The target is a DUF5594 domain-containing protein from Burkholderiaceae.

Target sequence: MNANDWQKFEDEFAIRIAERIGGLYHAQQVTVDVVRHESGHPSRVRIGAKSREGDTGFPYLLNVHLTWRERAIKELLANPDNFDAYLESLPGKMQRWMQERPIDFGSRTQREPLERLYLDHFDV

Starting binder: SEEDDGGVTEEQLDFIENVLRSIKRKLREMERKMEAGSPDKDMDFQMNMARIFVKKIIKFLKRSKMKRAKKLLKEAEKLLKEIEEFKRKYLDQ

All structures and effects on binding here are computed predictions, presumably reasonable guesses, and none has been measured.

## Round 1: N18D and N48H

With N18D and N48H, the modelled interface deteriorates sharply. In the binder's first helix, position 18 loses its packing against target T56. In the second, H48 still touches target Q95 but lacks the asparagine's hydrogen bond. Either loss could matter, and the starting binder remains the working design.

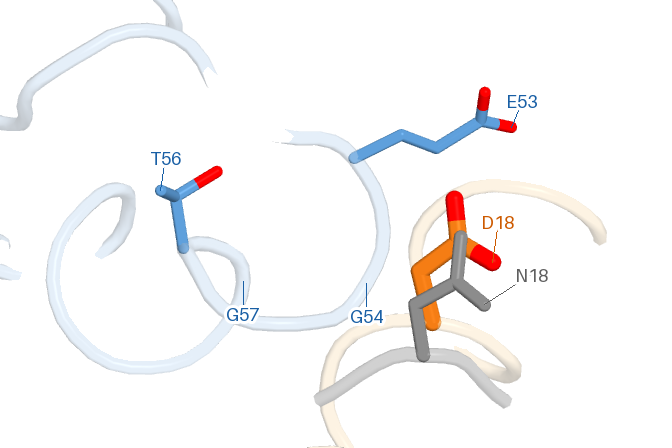
N18D near target T56 and G57, with the old side chain gray, the new one orange and target residues blue. These views use one predicted model apiece and draw its polar contacts as dashes; some don't hold up in repeat predictions, and the text doesn't count them.

## Round 2: F15M and F60A

F15M with F60A is predicted to be very harmful. The binder's F15 lies against target G57, Y60, L61, F105 and R108, whereas methionine keeps only F105. A60, on the second helix, scarcely reaches F105. Removing both rings probably leaves that hydrophobic side chain poorly covered.

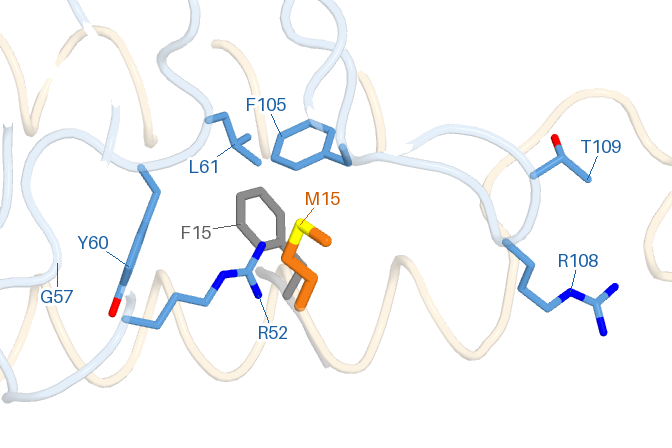
F15M with target Y60, L61, F105 and R108.

## Round 3: F45E and F53I

Predicted binding is reduced by F45E and F53I, both in the second helix. F45 covers target L24, Y25, P91, M94 and Q95; glutamate keeps only P91 and forms a salt bridge with R20. The binder shifts, and I53 loses target M98 and I103. The new charge pair apparently cannot repay the lost packing.

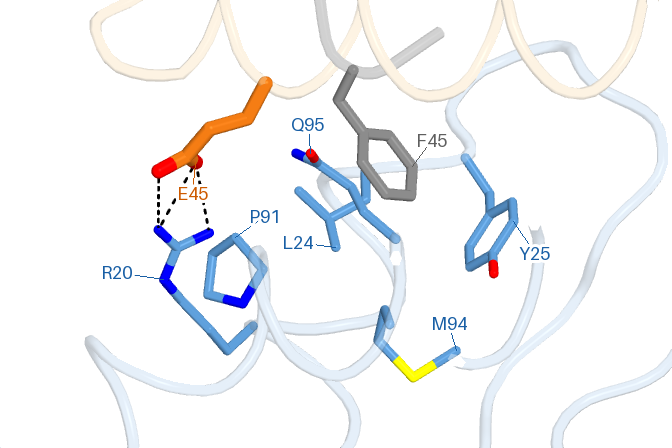
F45E with target R20, L24, Y25 and P91.

## Round 4: N48Q and K56S

The variant carrying N48Q and K56S is far inferior by the score. It has no reliable pose, so only the old contacts are informative. Binder N48 hydrogen-bonds to target Q95, and K56 to the target backbone at M98, Q99 and R101. Serine is probably too short to replace that lysine.

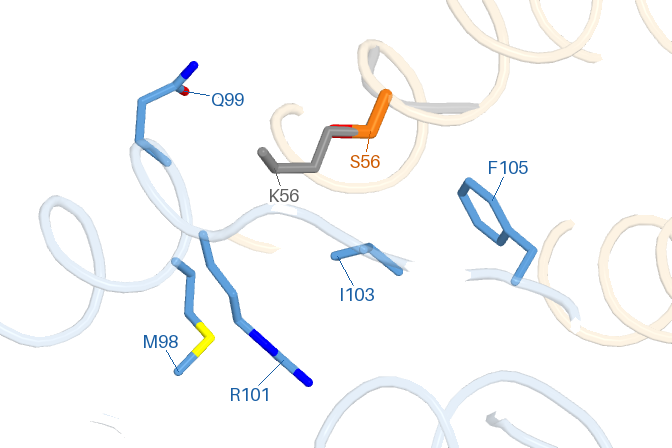
K56S overlaid on the earlier pose, with target M98, Q99 and R101.

## Round 5: K41Q and F53L

K41Q and F53L leave predicted binding essentially unchanged. K41, in a binder loop, only grazes target H26, so glutamine gives up little. L53 keeps target L61 and M98 and reaches F105, suggesting that the ring is dispensable here. The working design stays as it is.

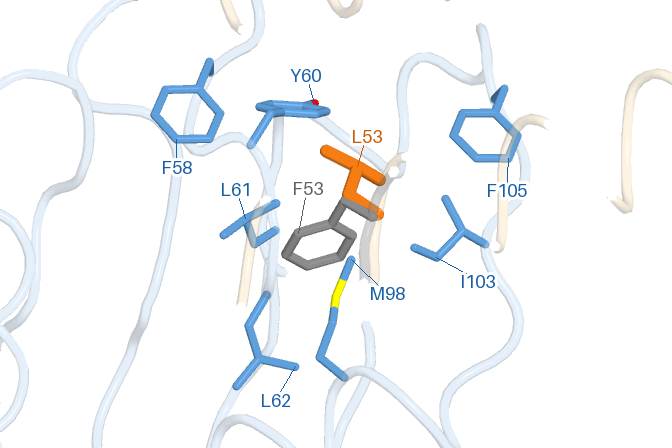
F53L among target L61, M98 and F105.

## Round 6: M30A and I57L

The modelled interface improves with M30A and I57L, and both enter the working design. Position 30, in the first helix, has no steady target contact either way. L57 leaves target F105 and brushes I103, which binder F60 also reaches as the pose shifts. The contacts do not clearly explain the gain, though both new residues generally favor helices.

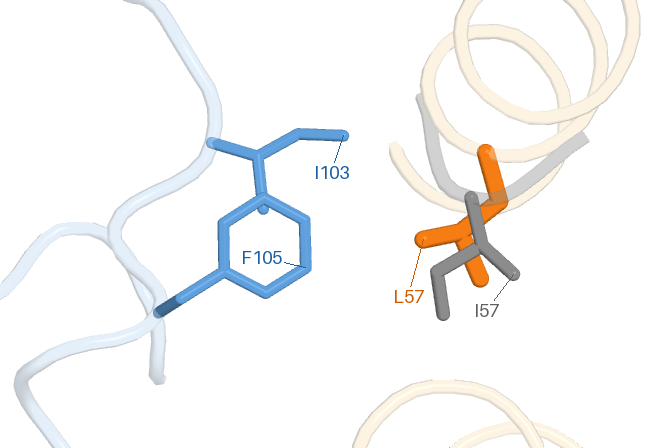
I57L beside target I103 and F105.

## Round 7: F53N and K56P

F53N with K56P is computed to be highly unfavorable, and no dependable pose emerges. Binder F53 now only skims the target, but K56 still bonds to the backbone of target M98 and R101. Proline cannot supply those bonds and tends to break helices, making it the likelier culprit.

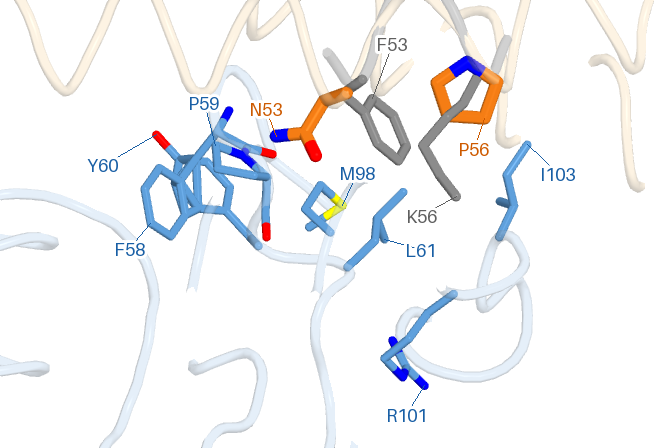
K56P and F53N overlaid on the earlier pose, with target L61, M98, R101 and I103.

## Round 8: I52L and F60H

I52L and F60H greatly reduce predicted binding. In the second helix, I52 rests on target Q95, M98 and Q99, while leucine touches only Q99 in the shifted pose. The more polar H60 keeps target F105 but loses I103. Side-chain shape may matter here as well as size.

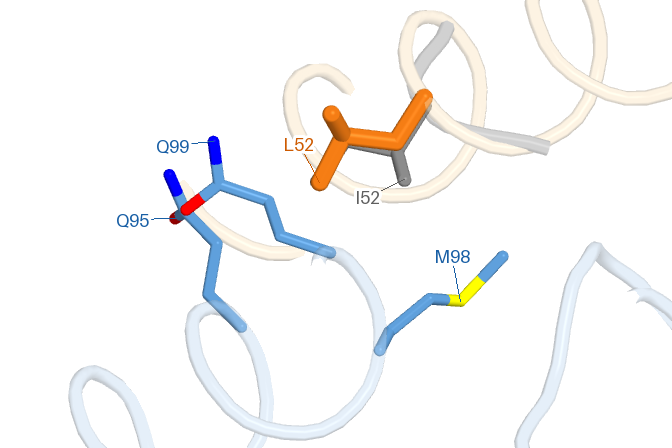
I52L against target Q95, M98 and Q99.

## Round 9: F15Y and F60E

Introducing F15Y and F60E makes the modelled interface deteriorate badly. The binder moves, and Y15 keeps target F105 while trading R108 for P59. E60 loses target I103 and puts a carboxylate against F105, plausibly a poor match for that nonpolar ring.

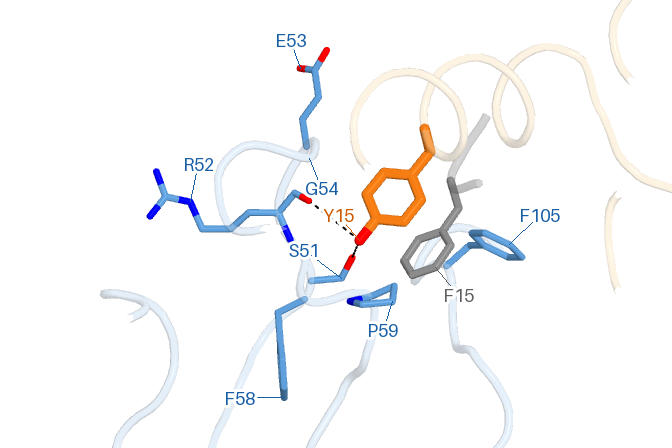
F15Y near target F58, P59 and F105.

## Round 10: F15M and F60H

Together, F15M and F60H are predicted to be harmful. M15 holds target F105 but loses R108. H60 touches both target I103 and F105, as phenylalanine does, so any cost there may lie in its polarity.

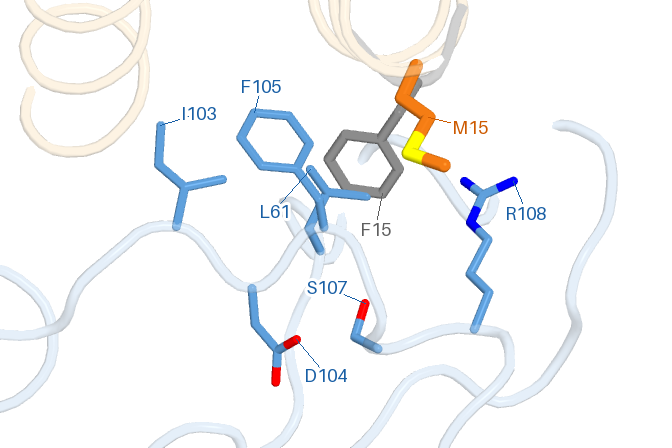
F15M with target F105 and R108.

## Round 11: N18S and K56G

N18S with K56G is much inferior by the score, and the binder cannot be placed with confidence. N18 has only a glancing contact with target R108, whereas glycine removes K56's bonds to the target backbone. Serine, proline and glycine at 56 all coincide with an uncertain pose, which implicates the lysine despite the accompanying changes.

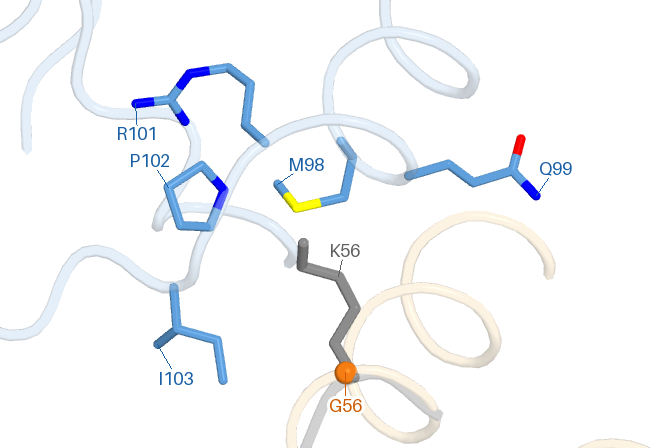
K56G overlaid on the earlier pose, with target M98, R101 and I103.

## Round 12: F45V and I52D

F45V and I52D are computed to be unfavorable. Of the ring's target partners L24, P91, M94 and Q95, the small valine retains only P91. D52 leaves target Q95 and M98 and hardly meets Q99. The binder shifts, presumably because its second helix has lost hydrophobic support.

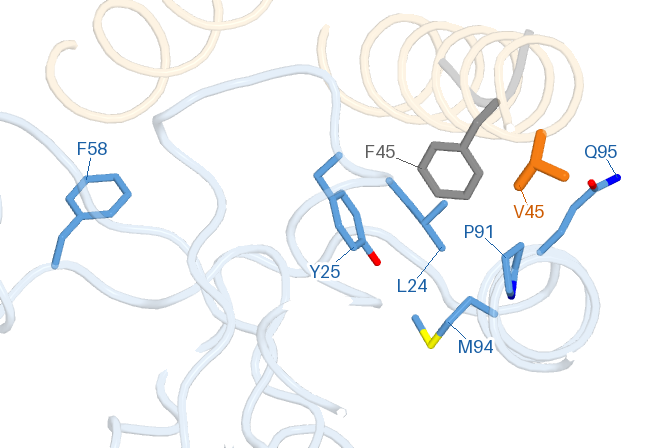
F45V with target L24, P91, M94 and Q95.

## Round 13: F15M and F53D

Predicted binding is improved by F15M and F53D, which join the working design. M15 keeps target F105. Where F53 only skimmed target M98 and I103, D53 packs against Y60 and hydrogen-bonds to it. In the new pose, binder K26 also meets target H26 and bonds to Q29. These polar contacts may explain the gain, although neither change is tested alone.

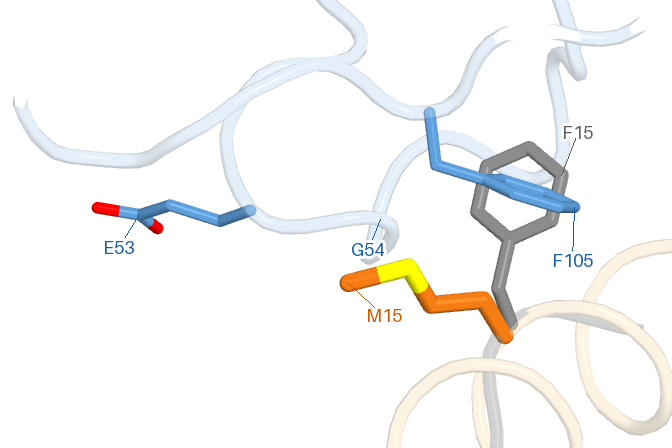
F15M with target E53, G54 and F105, the old binder overlaid on the new pose.

## Round 14: N18V and F45M

The pair N18V and F45M is predicted to be strongly harmful. Position 18 remains marginal, brushing target T56 instead of G57. M45 keeps target L24, P91 and Q95 but misses Y25 and M94, and the shifted binder loses hydrogen bonds to target Q29 and Y60. A flexible chain seems a poor substitute for the broad ring.

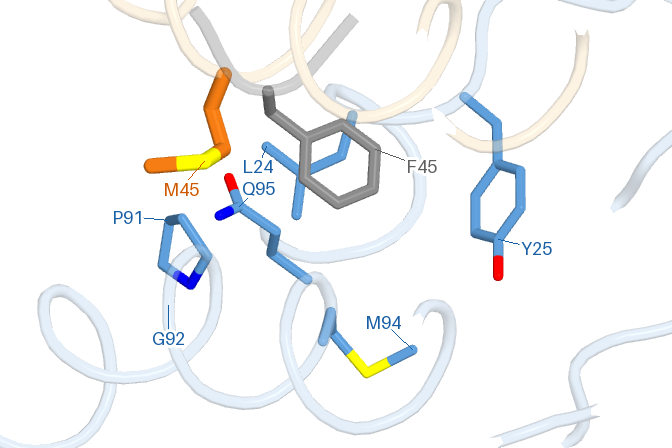
F45M with target L24, Y25, P91, M94 and Q95.

## Round 15: V19A and K26Q

With V19A and K26Q in the first helix, predicted binding is sharply reduced. Alanine keeps target G57 but loses P59, and the shorter, uncharged Q26 holds neither target H26 nor Q29. The pose changes, and salt bridges from binder K41 to target E88 and binder D42 to target R20 disappear.

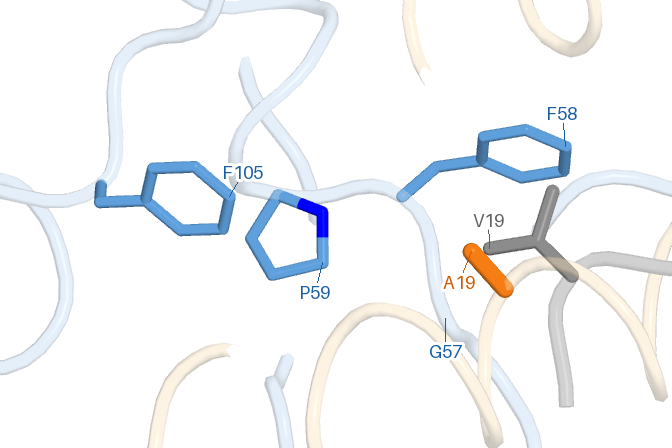
V19A beside target G57 and P59.

## Round 16: N18Q and F45L

N18Q with F45L is computed to be very unfavorable. Q18 gains packing on target F58, but L45 retains only Q95, and binder K26 loses its partners as the pose moves. Like the other replacements at 45, leucine covers less of the target patch, which probably contributes.

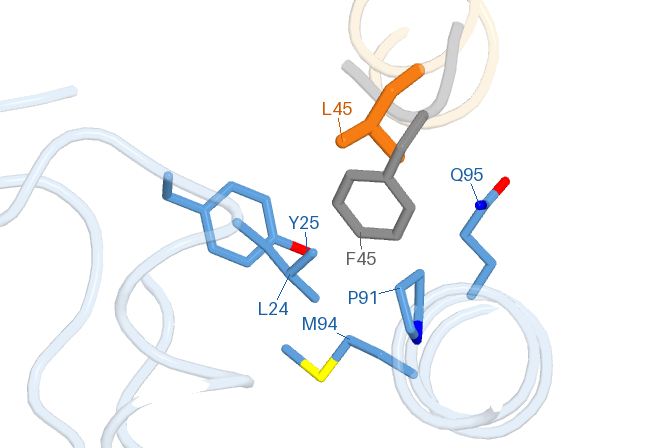
F45L with target L24, Y25, P91, M94 and Q95.

## Round 17: K26L and D53F

The modelled interface deteriorates markedly with K26L and D53F. L26 makes no steady target contact, and the restored F53 packs on target L61 in place of the hydrogen bond to Y60. The binder shifts, supporting the idea that these polar residues help set its pose.

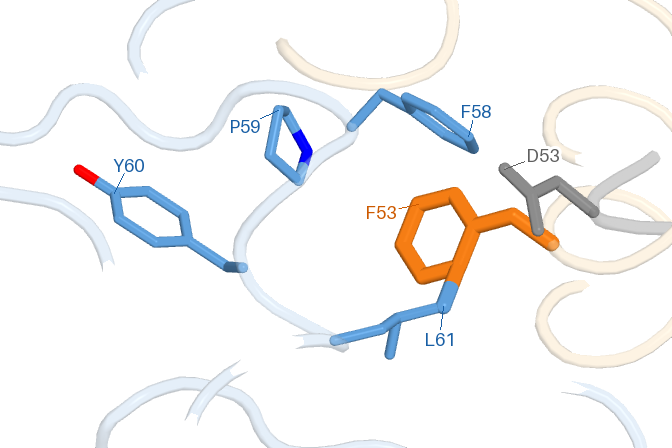
D53F near target Y60 and L61.

## What the predictions favor

The best design comes from round 13 and carries F15M, M30A, F53D and I57L. It is far superior to the start by the score, and its interface is predicted with confidence.

Final binder: SEEDDGGVTEEQLDMIENVLRSIKRKLREAERKMEAGSPDKDMDFQMNMARIDVKKLIKFLKRSKMKRAKKLLKEAEKLLKEIEEFKRKYLDQ

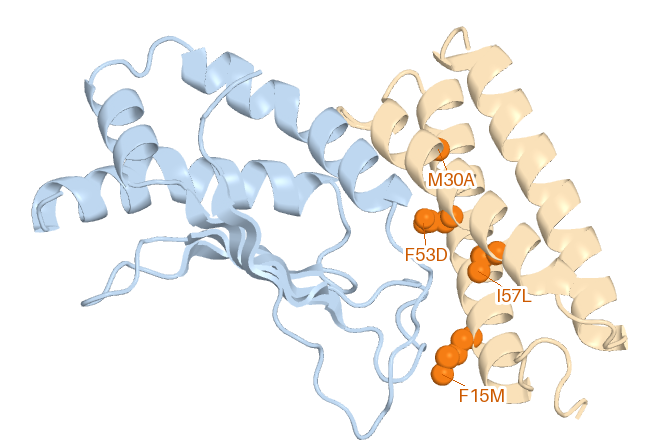
The final complex, target pale blue and binder pale orange, with side chains that differ from the start as orange spheres.

Because changes come in pairs, preferences at single positions are inferences. The predictions favor a broad aromatic ring at binder 45, over target L24, Y25, P91 and M94, and lysine at 56, reaching the target backbone at M98, Q99 and R101. Between them, binder N48, M49 and I52 supply a hydrogen bond and hydrophobic packing around target Q95. Binder M15, I16, V19 and L57 offer nonpolar side chains to target F105, P59 and I103.

Specific polar partners appear to complete the fit: binder D53 for target Y60, K26 for Q29, and the loop's K41 and D42 for E88 and R20. The models argue against smaller side chains at binder 45, short or helix-breaking residues at 56, and giving up K26 or I52. Every variant replacing N18 or F60 also fares worse, so both are best kept, though the final contacts do not show why.